# Tuning a minibinder against a Mut7-C domain protein

An exposed phenylalanine on a β-strand lies at the heart of this site on the ubiquitin Mut7-C domain-containing protein from Bacillota. Facing it is a helical minibinder of 69 residues.

Target sequence: MKVEVRVFSGLESYIPGTTFGQIIPVPITEGLTGRELLTKLNIPEDKVHTFLVNGIHKDFAVILNDGDRVSLFPAVAGG

Starting binder: NEEELENKRIVEDVREYIKSLKKILRASPSLKKSVVKQFKKIVKELNPFARRLLRNEIRSFKKEVKKHQ

Co-folded model of the target and the binder:
Amino acid sequence: MKVEVRVFSGLESYIPGTTFGQIIPVPITEGLTGRELLTKLNIPEDKVHTFLVNGIHKDFAVILNDGDRVSLFPAVAGG
Amino acid sequence: NEEELENKRIVEDVREYIKSLKKILRASPSLKKSVVKQFKKIVKELNPFARRLLRNEIRSFKKEVKKHQ
């Protein structure tokens, strides 16, 4: 099983070699959540504001399915 | 084609992000500087084709910024 991950606008720094909007195939196991996906990618949850699965805003607790398209956009920095 | 489909998916996802930035600005005007910085960053990273497809969303965001000047 795998999902297609895209990272945007600064989150690229957490995934070496990726560029804006590039598809990153990520192996997953049955029952893996969005939160667990972020842990697997070493992306801190508090650095992600917009979490989309197949173009739809989802909670990090969502269970991911084979072939899901996941897009991650950064938090707005606060002082 | 495959590239065109990929651009369309990126455009759709970026549209959702711009909408979310606009919601942050409305809810927390004190974050205006940070929100505008992030908006400019993502717009700069779009190719000209994607930027044209998002022109209404970009205009809508700029209009929202003006409300908080």

All structures and binding outcomes here are predictions, untested by experiment. Each trial mutates the parent, meaning the best design so far. Residues belong to the binder unless marked as the target's.

## Trial 1

With p.Lys23Arg/p.Lys32Leu/p.Ile42Leu, the design is expected to be a stronger binder and becomes the parent. On helix 2, Leu42 keeps isoleucine's contact with target Phe20 but, in this model, not with target Phe73. Arg23 newly grazes target His57, and position 32 stays off the interface. These contacts do not explain the gain.

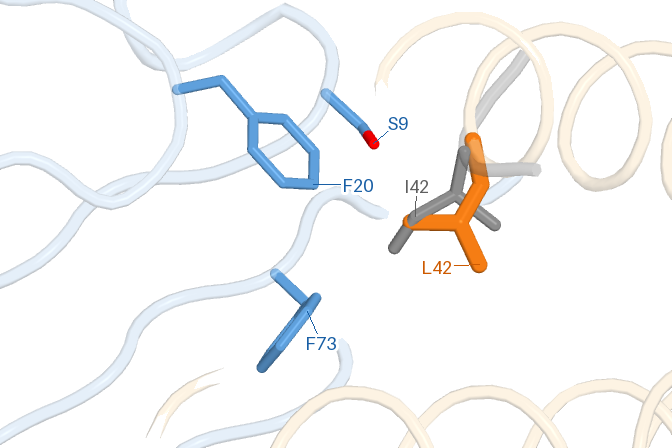
p.Ile42Leu beside target Ser9, Phe20 and Phe73, with the old side chain gray, the new one orange and target residues blue. Here and below, any dashes link polar atoms that lie close in one sampled model; the text goes by what most predictions agree on, which may be fewer bonds.

## Trial 2

The p.Ile24His/p.Lys41Leu variant is expected to be a weaker binder, so the parent stays. His24 rests against target His49 as isoleucine does, while Leu41 gives up lysine's contact with target Ser9. Either that loss or the added polarity at 24 could be responsible.

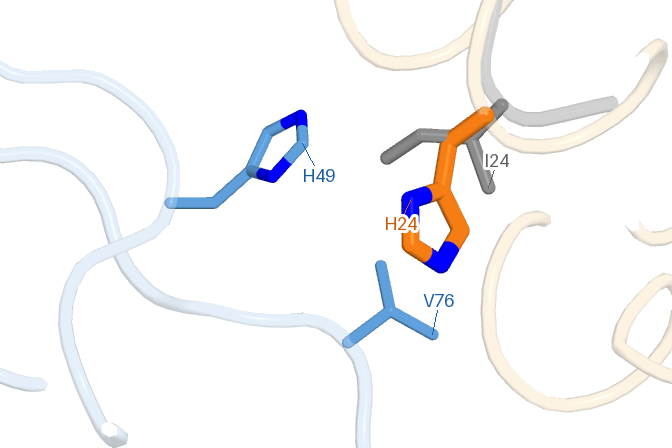
p.Ile24His with target His49 and Val76.

## Trial 3

A much weaker binder is expected from p.Glu16Phe/p.Tyr17Leu, which is discarded. On helix 1, Tyr17 lies against target Thr50, Phe73 and Pro74 and hydrogen-bonds to that proline's backbone. Leucine retains only target Phe73, and hydrogen bonds from Ser20 and Glu45 also disappear. Phe16 extends beyond target Leu52 to target Thr50 and His57, evidently without compensating.

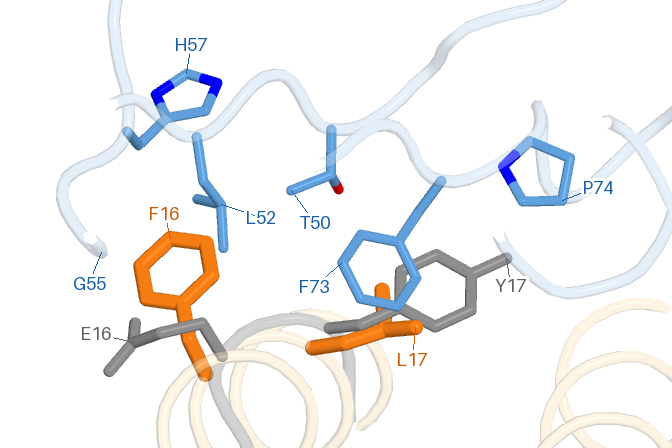
p.Glu16Phe/p.Tyr17Leu among target Thr50, Leu52, His57, Phe73 and Pro74.

## Trial 4

The pair p.Tyr17Leu/p.Ser34Gln is expected to give a much weaker binder and is dropped. Leu17 again reaches only target Phe73, although Gln34 and Ile24 now settle against target Val76. Two large setbacks sharing one mutation suggest that tyrosine's ring and hydroxyl matter.

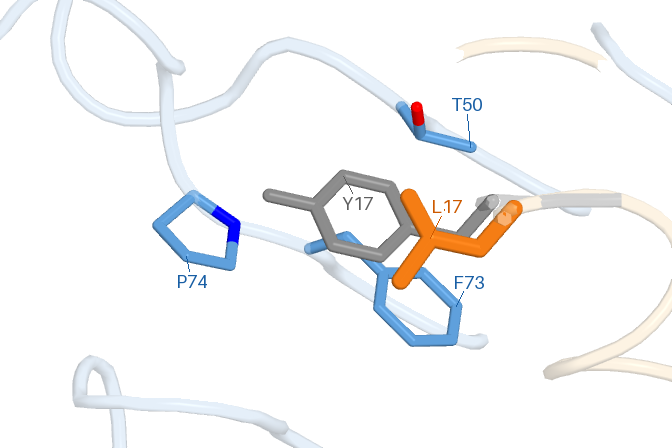
p.Tyr17Leu facing target Thr50, Phe73 and Pro74.

## Trial 5

Carrying p.Arg9Glu/p.Glu45Gly, the design is expected to be a stronger binder and takes over as parent. Arg9 puts a positive charge beside target Arg69, whereas Glu9 keeps that contact and forms a salt bridge with target Arg6. Gly45 sacrifices a hydrogen bond to target Ser9 but removes an acid near target Glu12. The binder's own Glu12 also gains a salt bridge to target Arg69. Relief of repulsion at either position plausibly helps.

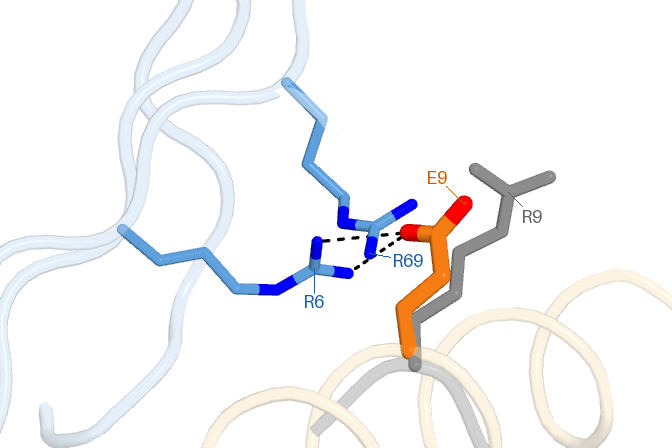
p.Arg9Glu with target Arg6 and Arg69.

## Trial 6

The combination p.Glu6Ala/p.Tyr17Met/p.Arg23Lys is expected to be a much weaker binder and is not kept. Met17 covers target Thr50 and Phe73 but loses both the packing and the hydrogen bond at target Pro74. Ala6 also lets go of target Ile23, and Lys23 of target His57. Losing tyrosine is the likeliest cause, though it is not isolated.

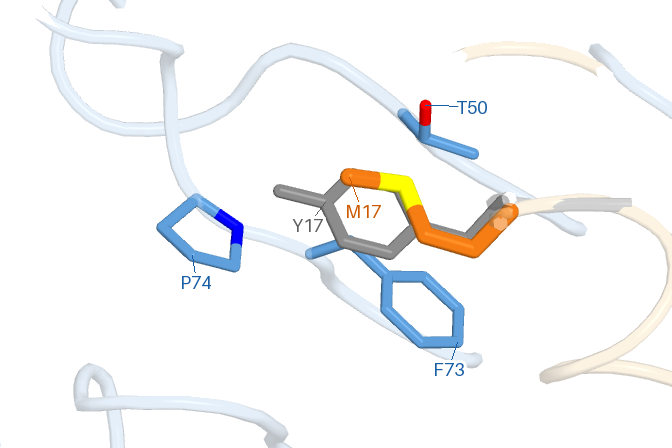
p.Tyr17Met against target Thr50, Phe73 and Pro74.

## Trial 7

After p.Asp13Tyr/p.Glu16Lys/p.Gln38Met, a much weaker binder is expected, and the parent stands. The variant cannot be placed reliably, so its contacts are unknown. In the parent, Asp13 pairs with target Arg69 and hydrogen-bonds to target Ser71, Glu16 leans on target Leu52, and Gln38 bonds to the backbone of target Ala75. Dismantling this largely polar network may be the cause.

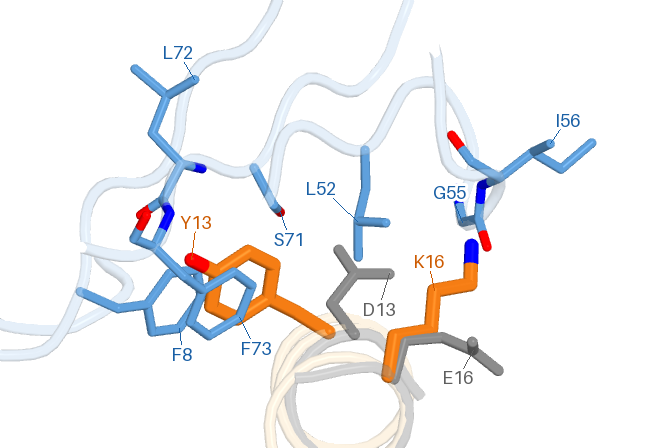
p.Asp13Tyr/p.Glu16Lys overlaid on the parent's pose, near target Leu52, Ser71 and Phe73.

## Trial 8

The p.Glu16Gln/p.Ser34Leu variant is expected to be a comparable binder and is not adopted. Gln16 meets target Leu52 just as glutamate does, suggesting that the charge is dispensable. Position 34 trades target Val76 for target Ala77.

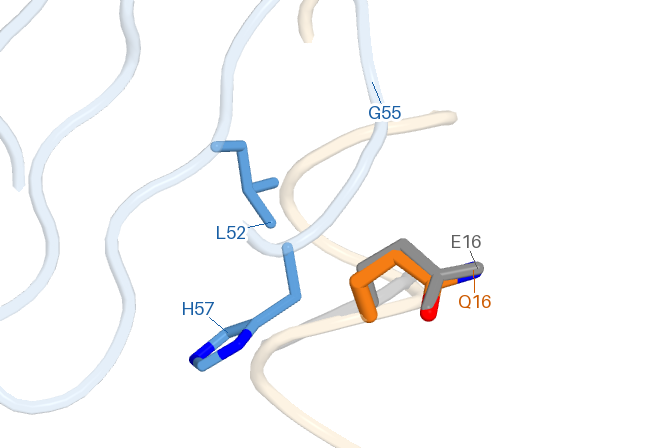
p.Glu16Gln near target Leu52, Gly55 and His57.

## Trial 9

Introducing p.Glu9Gln/p.Leu42Ile is expected to make a weaker binder, so neither mutation stays. Gln9 replaces the salt bridge to target Arg6 with a hydrogen bond. Ile42 adds target Phe8 to the parent's contacts with target Phe20 and Phe73, but Gln38 disengages from target Pro74 and Ala75. The missing charge or the altered branching could each be at fault.

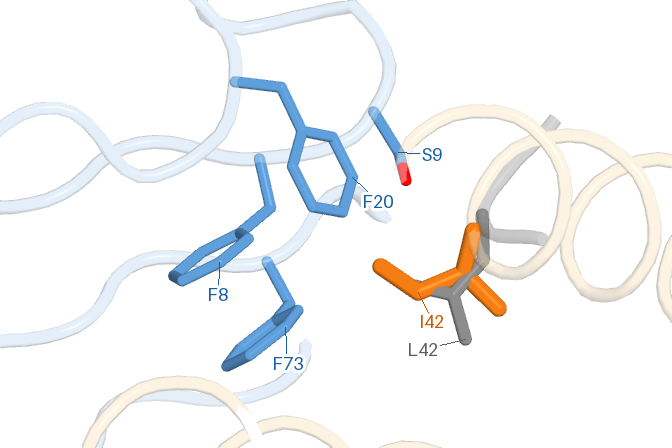
p.Leu42Ile among target Phe8, Ser9, Phe20 and Phe73.

## Trial 10

With p.Leu21Ser/p.Lys37Met, the design is expected to be a much weaker binder and is set aside. Leu21 and Lys37 only brush target Val76 and Gly79, respectively, and their replacements make no lasting contact. Yet Tyr17 loses its hold on target Pro74, and Val14 on target Phe8. Leu21 may therefore brace the helices from within.

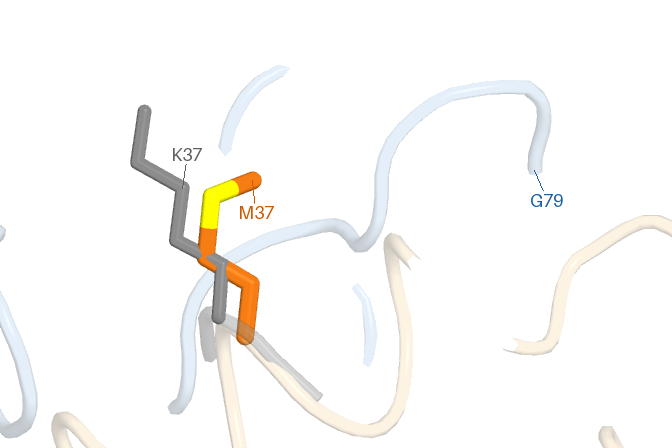
p.Lys37Met beside target Gly79.

## Trial 11

From p.Glu9His/p.Leu46Phe comes a design expected to be a weaker binder, leaving the parent in place. His9 hydrogen-bonds to target Arg69, but the salt bridges from positions 9 and 12 both vanish. Loop residue 46 touches target Phe20 either way. Together with trial 9, this suggests a preference for an acid at 9.

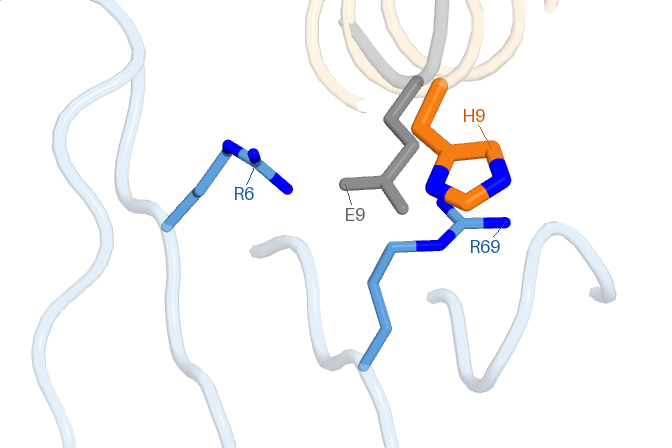
p.Glu9His alongside target Arg6 and Arg69.

## Trial 12

The p.Asn1Ser/p.Ser20Ala variant is expected to be a stronger binder and is the new parent. Residue 1 stays clear of the target. Ala20 forfeits serine's hydrogen bond to target Thr50 and only skims the surface, while Ser34 gains a bond to the backbone of target Ala77. Alanine's preference for helices may contribute, but the contacts offer no clear explanation.

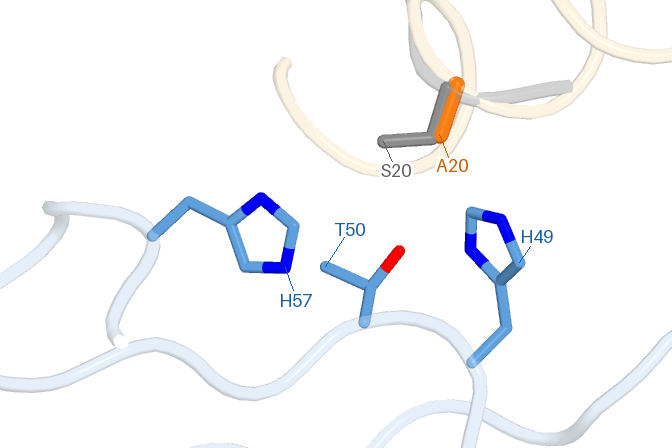
p.Ser20Ala near target His49, Thr50 and His57.

## Trial 13

The mutations p.Glu12Asp/p.Val14Phe are expected to produce a much weaker binder and are rejected. The shorter Asp12 loses the salt bridge to target Arg69. Phe14 adds target Phe20 to valine's contacts with target Phe8 and Phe73, but Leu42 and Leu46 both lose target Phe20. The large ring may crowd out its neighbors.

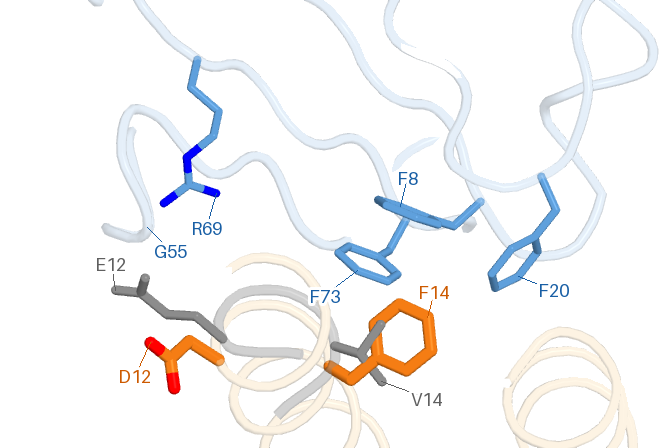
p.Glu12Asp/p.Val14Phe with target Phe8, Phe20, Arg69 and Phe73.

## Trial 14

For p.Glu6Asp/p.Glu16Gln/p.Lys44Ala, expected binding is essentially unchanged, and the parent remains. Asp6 exchanges contact with target Ile23 for a salt bridge to target Arg6, perhaps an even trade. Gln16 keeps target Leu52, and position 44 is off the interface.

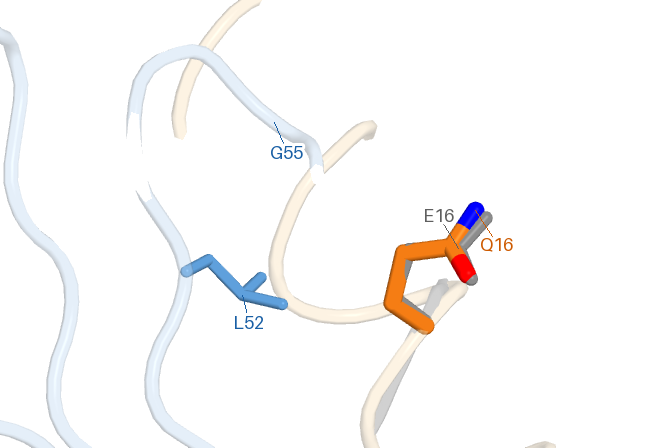
p.Glu16Gln beside target Leu52 and Gly55.

## Trial 15

With p.Leu21Asp/p.Lys41Leu/p.Leu42Met, a much weaker binder is expected, and nothing carries forward. Met42 loses target Phe73, and Leu41 scarcely reaches target Ser9. Asp21 still grazes target Val76, yet Tyr17 separates from target Thr50 and Pro74. As in trial 10, a polar residue at 21 accompanies lost tyrosine contacts, consistent with a supporting role for leucine.

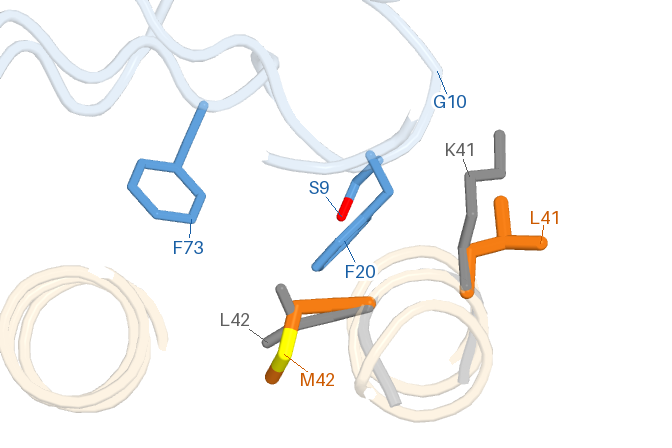
p.Lys41Leu/p.Leu42Met facing target Ser9, Gly10, Phe20 and Phe73.

## Trial 16

The p.Glu16Gln/p.Ser28Arg/p.Glu57Pro design is expected to bind about as well as the parent, which is retained. Gln16 again sits against target Leu52. Position 28, in a loop, and position 57, on helix 3, make no stable target contact before or after.

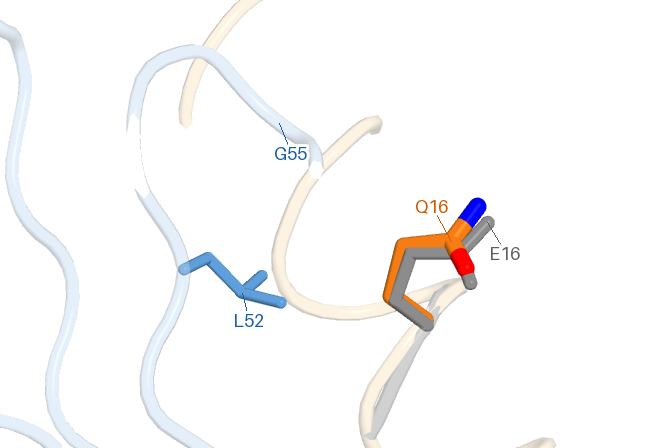
p.Glu16Gln with target Leu52 and Gly55.

## Trial 17

Making p.Ser34His/p.Lys62His is expected to yield an equivalent binder, and the parent is kept. His34 gives up the backbone hydrogen bond to target Ala77 for glancing contacts, so that bond seems to matter little. Position 62 does not engage the target.

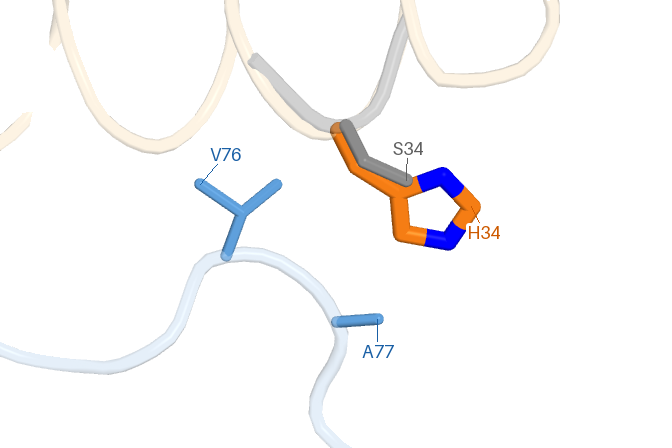
p.Ser34His near target Val76 and Ala77.

## The final design

The best design comes from trial 12 and is expected to be a much stronger binder than the start, with a confidently predicted interface. It carries p.Asn1Ser/p.Arg9Glu/p.Ser20Ala/p.Lys23Arg/p.Lys32Leu/p.Ile42Leu/p.Glu45Gly.

Final sequence: SEEELENKEIVEDVREYIKALKRILRASPSLLKSVVKQFKKLVKGLNPFARRLLRNEIRSFKKEVKKHQ

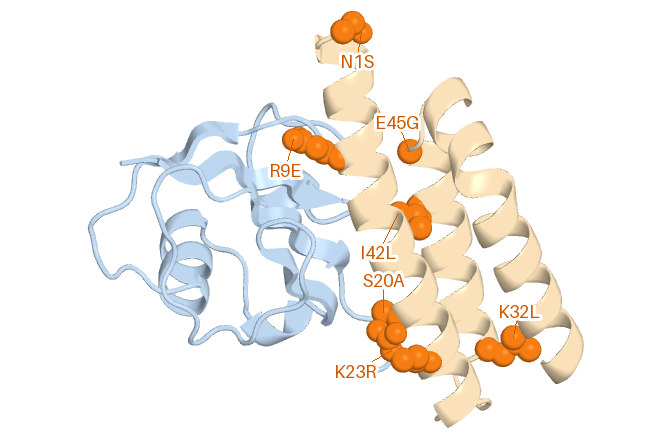
The final complex, with the target pale blue, the binder pale orange and side chains that differ from the start as orange spheres.

## What the target wants

Because mutations come in groups, preferences at single positions are inferences. The predictions favor tyrosine at 17, covering target Phe73 and bonding to the backbone of target Pro74. They also favor moderately sized aliphatic residues, Val14, Leu42 and Leu46, over the aromatic patch of target Phe8, Phe20 and Phe73, with hydrophobic Leu21 as a likely support.

Beside this patch, the acids Glu9, Glu12 and Asp13 complement target Arg6 and Arg69, while Gln38 supplies a hydrogen bond to the target backbone. Alanine suits position 20, position 16 accepts glutamine, and position 34 tolerates leucine or histidine.

The predictions disfavor like charges facing the target at 9 or 45, leucine or methionine at 17, polar residues at 21, and bulky rings at 13 or 14.